# SCP2 domain-containing protein and a nanobody: a walk through the mutations

Target, SCP2 domain-containing protein from Polyangia (possibly one domain of it): MNDRSNPDHVRVLSRLADYSALAAHLSALGLRQAATMSWTPGSTPDCAEWRGDGVTVQFETDFDTGLKTLTVDGEIEDGWADGLDLMTVAEAELLIGSADKGEALIGLAAARILGAPELEEAVKMRLLDPDFDIGGEAAMAISDIHSRNRRRKRL

Starting nanobody: EVQLQASGGGLVQAGGSLRLSCAASGRTSSNSIMAWFRQAPGKEREFVTAILGDRGLTSYTDSVKGRFTISRDNAKNTVYLEMNSLKPEDTAVYYCATADNIRLGDIEEASGYDYWGQGTQVTVSS

Structure prediction before any mutation:
Amino acid sequence: MNDRSNPDHVRVLSRLADYSALAAHLSALGLRQAATMSWTPGSTPDCAEWRGDGVTVQFETDFDTGLKTLTVDGEIEDGWADGLDLMTVAEAELLIGSADKGEALIGLAAARILGAPELEEAVKMRLLDPDFDIGGEAAMAISDIHSRNRRRKRL
Amino acid sequence: EVQLQASGGGLVQAGGSLRLSCAASGRTSSNSIMAWFRQAPGKEREFVTAILGDRGLTSYTDSVKGRFTISRDNAKNTVYLEMNSLKPEDTAVYYCATADNIRLGDIEEASGYDYWGQGTQVTVSS
């Protein structure tokens, strides 16, 4: 598990992101795949560590939500994520509003990391969801969005 | 404190199969990792496979993929290694190891593991 608190070191991948495209991107940056794990033997990795000179990039898929993240430890060039299939605020908003429970949970988990004020109204609409998992995730996402908005105002 | 008991080694002809067991006693967490390493004569201990957590996230070194299968019986706190299509180059002492908190990048590193079982010899004749 990555122990980083800096939000600029964590990126959220689109739910449609493809591991082989991610691997090609990281390889083109000079990183080497050091470790992988999967829930289904023979499948593409669900978790992976990539290493370069003075840097590691951790790819993780959350078991409960399915959210895909990249976490950087060390120094990496600006623009390293250019061209990656990152989750946008628009994609997250669409997922939060989805009737599909799996999609809603991914969108809400993404909102926690993105922390974008633009997502607040979509997340609020899920606070009253009768599904306990969705309502609980929405409550945590609201808390995270508000916490980041307070930090921005102090700056 | 955790103690590990590895068993199931033996002599087998090339193409044969063996099943190793590693029973853990003592307290382990639901996020513990259990791994198999092996050491051939004159070589360093090398990673073979690992299984992480109660939900069974696994990793395999390339040379054993498709031939070896790691599995875990959480009720017995026991890990199994089913080895099929054995080759003479699989000949080694096999060690099981565990750690309660391990970073993904450390799973293939012997130094990342806290507790080790005694080895069990696997010999594959040609």
């Amino acid at each position: 598990m990555n122990d980083r608190s800096n939000p600029d070191h964590v990126r959220v991948l689109s739910r449609l992101a493809d591991y082989s495209a991610l691997a090609a991107h990281l390889s083109a940056l000079g990183l080497r795949q050091a470790a992988t794990m999967s829930w289904t033997p023979g499948s593409t990795p669900d978790c992976a560590e990539w290493r370069g000179d003075g840097v590691t990039v951790q790819f993780e898929t959350d078991f409960d939500t399915g959210l895909k993240t990249l976490t950087v430890d060390g120094e990496i060039e600006d623009g390293w994520a250019d061209g990656l299939d990152l989750m946008t605020v628009a994609e997250a908003e669409l997922l939060i509003g989805s009737a599909d429970k799996g999609e809603a949970l991914i969108g809400l988990a993404a909102a926690r990391i993105l922390g974008a004020p633009e997502l607040e109204e979509a997340v609020k609409m899920r606070l009253l969801d009768p599904d306990f998992d969705i309502g609980g995730e929405a409550a945590m996402a609201i808390s995270d969005i508000h916490s980041r908005n307070r930090r921005r105002k102090r700056l | 404190e955790v103690q590990l008991q590895a068993s199931g080694g033996g002599l087998v002809q090339a193409g044969g199969s063996l099943r190793l067991s590693c029973a853990a006693s003592g307290r382990t967490s639901s996020n513990s990792i259990m791994a198999w390493f092996r050491q051939a004569p004159g070589k360093e201990r090398e990673f073979v496979t690992a299984i992480l957590g109660d939900r069974g996230l696994t990793s395999y070194t390339d040379s054993v993929k498709g031939r070896f299968t790691i599995s875990r019986d959480n009720a017995k706190n026991t890990v199994y290694l089913e080895m099929n299509s054995l080759k003479p180059e699989d000949t080694a002492v096999y060690y099981c190891a565990t750690a309660d908190n391990i970073r993904l990048g450390d799973i293939e590193e012997a130094s990342g593991y806290d507790y080790w079982g005694q080895g069990t010899q696997v010999t594959v004749s040609s």

Everything I show you, structures and outcomes alike, is computed by a structure prediction model; none of it has been measured in an experiment.

## R55N and E108Y

Our first design carries two mutations, R55N in CDR2 and E108Y in CDR3, counting residues sequentially along each chain. Annotation for R55N and E108Y: affinity-reducing, as predicted. The best design so far is still the starting one. There, binder Arg55 packs against target Phe63 and forms a salt bridge with target Asp64, while binder Glu108 only grazes target Ala34. In the variant, neither new residue is placed with confidence. Asn is shorter and uncharged, so it cannot keep the salt bridge, and that may be part of the cost. The pair doesn't tell us what Tyr108 does alone.

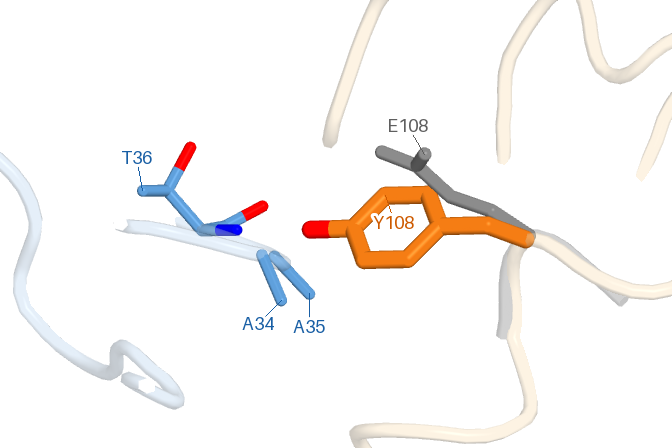
E108Y laid onto the earlier design's pose, with the old side chain in gray, the new one in orange and target residues Ala34, Ala35 and Thr36 in blue. Throughout, dashed lines are the polar contacts of just the one model drawn; the description keeps to bonds found in a majority of the models.

## L57W, G105H and D106Y

Now three mutations together: L57W in CDR2, with G105H and D106Y in CDR3. Relative to the best design so far, they are predicted to make the binder a poorer binder of the target, so we stay with the starting design. Its Leu57 packs on target Met37, Ser38 and Trp39. Gly105 uses its backbone to hydrogen-bond target Glu49 and Arg51, and Asp106 sits just at the edge of Arg51. The model is unsure where all three replacements go. Each is bulkier than what it replaces, so crowding is a reasonable guess, but we can't say which one matters most.

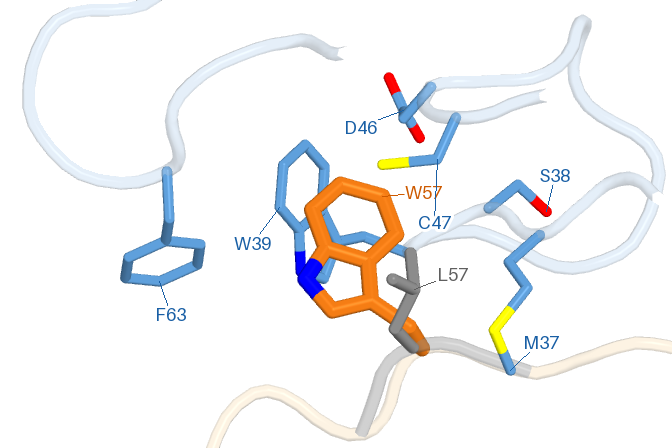
L57W laid onto the earlier design's pose, with target residues Met37, Ser38, Trp39, Asp46, Cys47 and Phe63.

## L57S and T58N

Next come two neighbors in CDR2, L57S and T58N. In our computational screen, this pair is predicted to weaken binding, and the starting design remains the best so far. Before the change, Leu57 covers target Met37, Ser38 and Trp39. Thr58 pairs backbone to backbone with target Ser38, and its side chain adds a hydrogen bond to that same residue's backbone. Afterward, neither position has a reliable pose. Ser is small and polar, so it probably gives up much of Leu's greasy contact. What Asn58 contributes stays open.

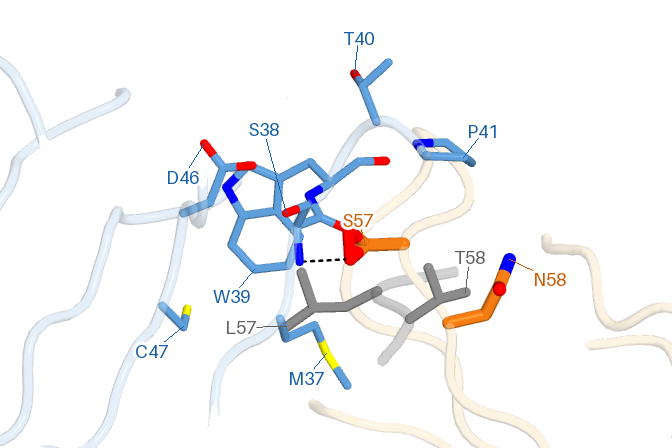
L57S and T58N, with target residues Met37, Ser38, Trp39, Thr40, Pro41, Asp46 and Cys47.

## T58A and L104I

This design joins T58A in CDR2 to L104I in CDR3. Annotation for T58A and L104I: affinity-enhancing, as predicted. Both mutations carry forward in a new best design so far. Ala58 loses the side-chain hydrogen bond to target Ser38 but keeps the backbone pairing. At 104, Leu touches target Met37, Cys47, Ala48 and Glu49, whereas Ile settles on Ala35 and Met37. Nearby, binder Arg103 now forms a salt bridge with target Glu49. That new pairing of opposite charges may help make up for the lost hydrogen bond, though the two mutations can't be separated here.

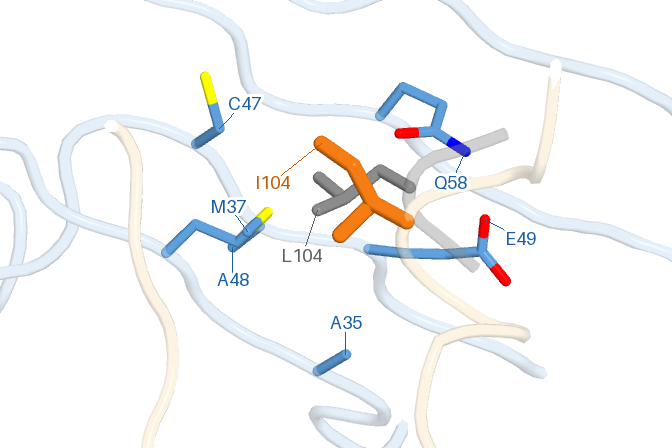
L104I, with target residues Ala35, Met37, Cys47, Ala48, Glu49 and Gln58.

## L52I and E108Y

E108Y returns, this time beside L52I in CDR2. Relative to the best design so far, the two are predicted to make the binder a better binder of the target, and both are kept. Ile52 still packs on target Met37, just as Leu52 did. The visible change is at 108: Glu had no steady partner, while Tyr packs on target Ala35 and its side chain hydrogen-bonds the backbone of Thr36. The backbone of Gly105 also picks up a hydrogen bond to Glu49. An aromatic ring with a polar hydroxyl plausibly suits this spot, which offers both a nonpolar surface and exposed backbone.

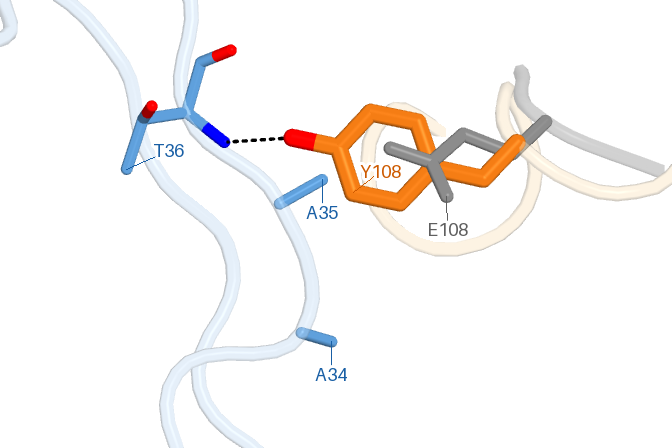
E108Y, with target residues Ala34, Ala35 and Thr36.

## G56E, L57K and R103P

Here we have G56E and L57K in CDR2 and R103P in CDR3. In our computational screen, this trio is predicted to weaken binding by a large margin, and the previous design stands. In that design Gly56 lightly brushes target Ser38 and Trp39, and Leu57 packs on Met37, Ser38, Trp39 and Cys47. Arg103 forms salt bridges with target Glu49 and Asp73 and hydrogen-bonds Thr56, despite sitting near the like-charged Arg51. None of the three new residues is confidently positioned. Pro has no charge to replace Arg's salt bridges, which likely hurts, but the other two mutations may hurt as well.

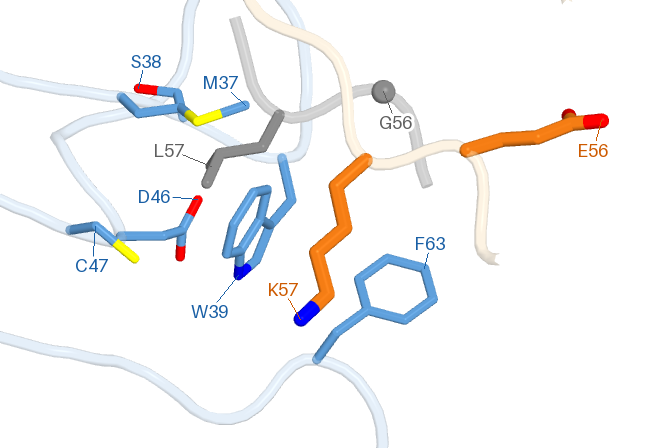
L57K and G56E, with target residues Met37, Ser38, Trp39, Asp46, Cys47 and Phe63.

## R55M and S59H

Both of these mutations are in CDR2: R55M and S59H. Annotation for R55M and S59H: strongly affinity-reducing, as predicted. We go back to the best design so far, where Arg55 packs on target Trp39 and Phe63 and pairs with the acidic Asp64. Ser59 touches Met37, and its side chain hydrogen-bonds the backbone of Thr36. The model can't settle either replacement. Met could in principle still cover the aromatic residues, but it has no charge to offer Asp64, and that is the likeliest loss at 55. His is much larger than Ser, so it may be an awkward fit too.

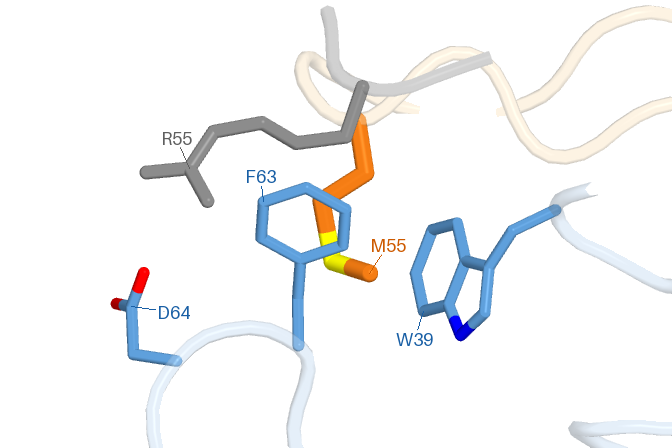
R55M laid onto the earlier design's pose, with target residues Trp39, Phe63 and Asp64.

## L57I, I104L and Y108T

Three mutations again: L57I in CDR2, plus I104L and Y108T in CDR3. Relative to the best design so far, they are predicted to make the binder a far poorer binder of the target, and none is kept. The current Leu57 packs on target Met37, Ser38, Trp39 and Cys47, Ile104 on Ala35 and Met37, and Tyr108 on Ala35 with its bond to the backbone of Thr36. All three lose a confident placement. The first two swaps are between similar nonpolar side chains. Y108T removes an aromatic ring, so it looks the more likely source of trouble, though nothing here isolates it.

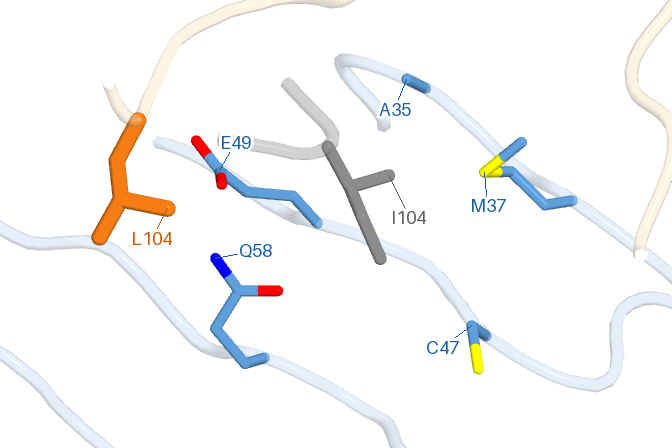
I104L laid onto the earlier design's pose, with target residues Ala35, Met37, Cys47, Glu49 and Gln58.

## G105R and I107L

We stay in CDR3 for G105R and I107L. In our computational screen, the pair is predicted to weaken binding substantially, so the best design so far is unchanged. It has Gly105 hydrogen-bonding target Glu49 through its backbone and Ile107 packing on Ala35 and Met37. Neither contact is reliably recovered. I107L is a mild change in shape, whereas G105R puts a long, charged side chain where there was none. Crowding at 105 is my inference, even with an acidic residue nearby on the target.

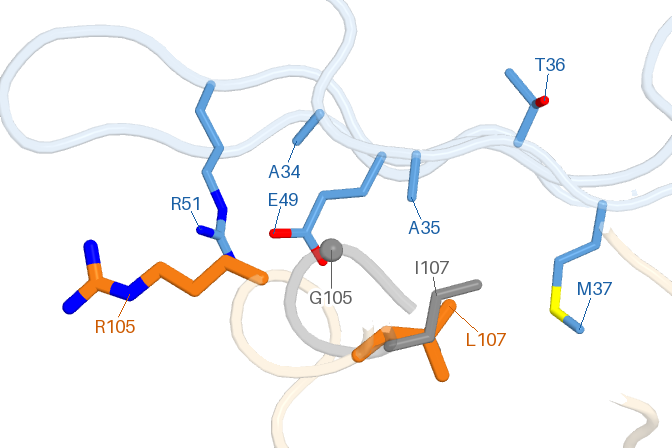
G105R and I107L laid onto the earlier design's pose, with target residues Ala34, Ala35, Thr36, Met37, Glu49 and Arg51.

## G56E and I104E

Two glutamates arrive together, G56E in CDR2 and I104E in CDR3. Annotation for G56E and I104E: strongly affinity-reducing, as predicted. Neither goes forward. Gly56 has only a faint contact with target Ser38 and Trp39, but Ile104 rests on Ala35 and Met37. With the mutations in place, the model commits to no pose for either residue. A charged Glu is a poor match for the nonpolar surface under 104, which probably accounts for some of the drop.

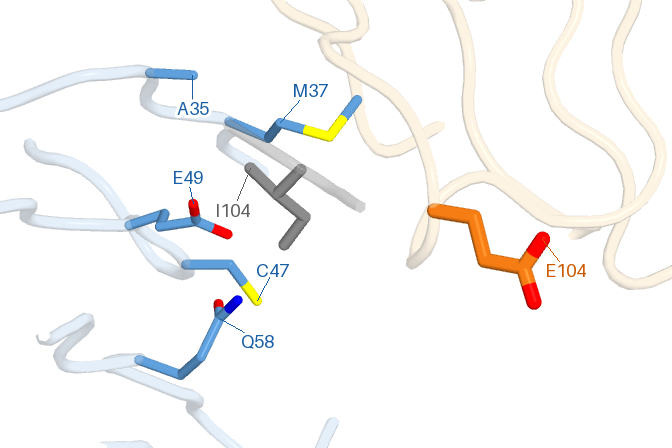
I104E laid onto the earlier design's pose, with target residues Ala35, Met37, Cys47, Glu49 and Gln58.

## L57I and G105K

L57I comes back, now with G105K. Relative to the best design so far, this pair is predicted to make the binder a far poorer binder of the target, and we set it aside. What is at stake is Leu57's packing on target Met37, Ser38, Trp39 and Cys47, and Gly105's backbone hydrogen bond to Glu49. Neither new residue is placed with confidence. Lys, like Arg before it, adds bulk at a glycine, which may disturb that close backbone contact. How much L57I adds, the contacts don't say.

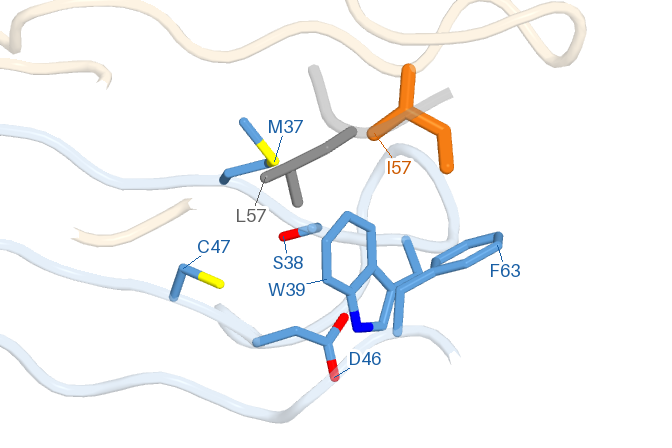
L57I, with target residues Met37, Ser38, Trp39, Asp46, Cys47 and Phe63.

## A58T and Y108Q

This design restores the original residue at 58 with A58T and adds Y108Q. In our computational screen, the combination is predicted to weaken binding markedly, so Ala58 and Tyr108 stay. Yet Thr58 does regain its side-chain hydrogen bond to the backbone of target Ser38, and binder Tyr60 now packs on Pro41. On the other side, Gln108 finds no steady partner, and Gly105 loses its bond to Glu49. Gln lacks Tyr's aromatic ring, so the loss at 108 is the more plausible culprit.

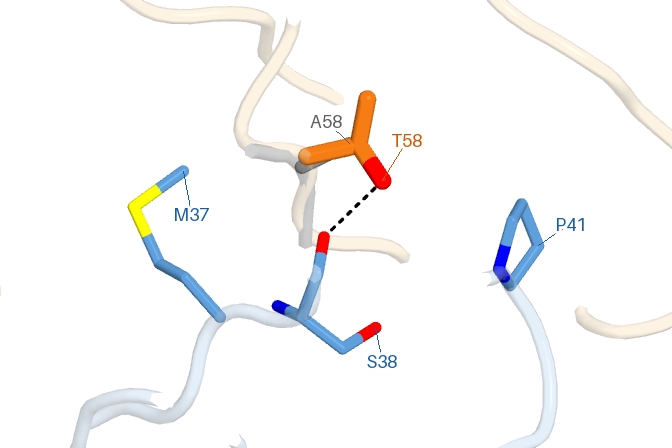
A58T, with target residues Met37, Ser38 and Pro41.

## A58S and S59D

Side by side in CDR2, we try A58S and S59D. Annotation for A58S and S59D: strongly affinity-reducing, as predicted. The best design so far holds its place. Its Ala58 pairs with target Ser38 through the backbone, and its Ser59 hydrogen-bonds the backbone of Thr36 and touches Met37. The variant has no dependable pose at either position. Asp brings a negative charge next to nonpolar Met37, a likely mismatch, but A58S travels with it and can't be cleared.

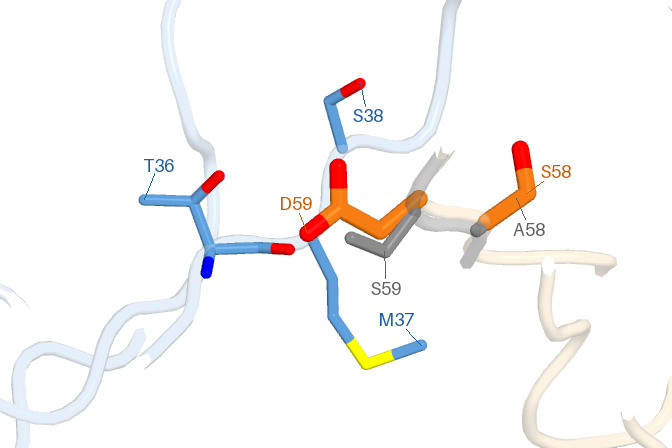
S59D and A58S laid onto the earlier design's pose, with target residues Thr36, Met37 and Ser38.

## I52K, A58T and S111E

A58T appears once more, alongside I52K in CDR2 and S111E in CDR3. Relative to the best design so far, the three are predicted to make the binder a better binder of the target, and all of them carry forward. Lys52 still packs on target Met37, presumably through the nonpolar stretch of its side chain. Thr58 regains the side-chain hydrogen bond to the backbone of Ser38, and Tyr60 packs on Pro41. Glu111, like Ser111, has no steady contact with the target, so the contacts don't explain what it does, if anything.

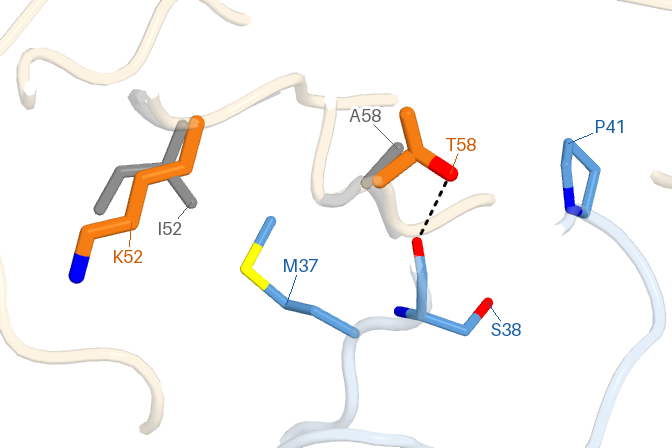
A58T and I52K, with target residues Met37, Ser38 and Pro41.

## L57V and I104W

Here L57V in CDR2 meets I104W in CDR3. In our computational screen, this pair is predicted to weaken binding by a wide margin, and it is dropped. Leu57's packing on target Met37, Ser38, Trp39 and Cys47 and Ile104's on Ala35 and Met37 both give way to uncertain poses. Val is smaller than Leu and Trp far larger than Ile, so a mismatch in size is a fair guess at either position.

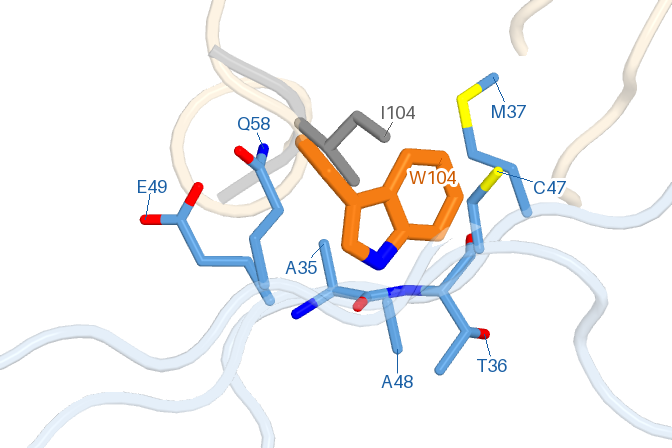
I104W laid onto the earlier design's pose, with target residues Ala35, Thr36, Met37, Cys47, Ala48, Glu49 and Gln58.

## What this target wants from a binder

The best design overall is the one that brought in I52K, A58T and S111E. Against the start it carries L52K, L104I, E108Y and S111E, and it is predicted to bind far better, with moderate confidence in its interface.

Final nanobody: EVQLQASGGGLVQAGGSLRLSCAASGRTSSNSIMAWFRQAPGKEREFVTAIKGDRGLTSYTDSVKGRFTISRDNAKNTVYLEMNSLKPEDTAVYYCATADNIRIGDIYEAEGYDYWGQGTQVTVSS

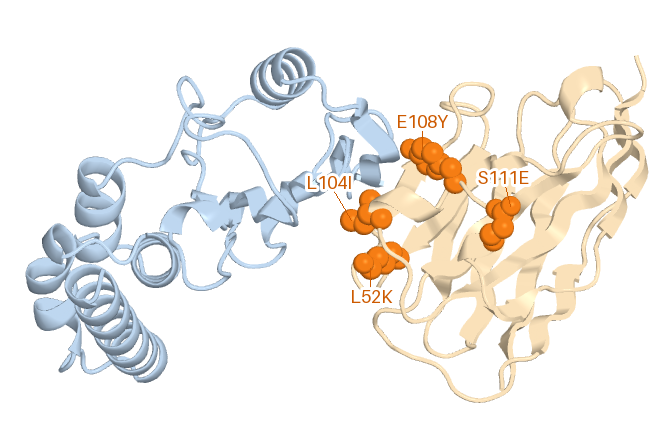
The whole final complex, target in pale blue and binder in pale orange, with the side chains that differ from the start as orange spheres.

So what do the predictions favor? First, nonpolar contact around target Met37. Leu57 is the steadiest choice: Trp, Ser, Lys, Ile and Val all appear in losing designs, though always with other mutations. At 104, Ile does well, and designs that swap it for Leu, Glu or Trp do worse. Position 52 is more forgiving, since Leu, Ile and Lys all keep the Met37 contact.

Second, they favor charge where the target can answer it. Arg55 faces Asp64, and designs with Asn or Met there lose. Arg103 faces Glu49, and the one design with Pro there loses too.

Third, they favor small residues where backbones meet. Gly105 is best left alone, as His, Arg and Lys all sit in losing designs. Ser59 fares better than His or Asp. Position 58 accepts Thr or Ala, depending on its company.

Finally, Tyr108 looks valuable for its packing on Ala35 and its bond to the backbone of Thr36; designs that replace it with Thr or Gln fall far behind. But it isn't enough by itself, because it also appears in a losing design beside R55N. What to avoid, then, is bulk at 105, acid at 59 or 104, and trading away Arg55. Most of these mutations were tested in groups, so take each lesson as a strong hint and not as proof.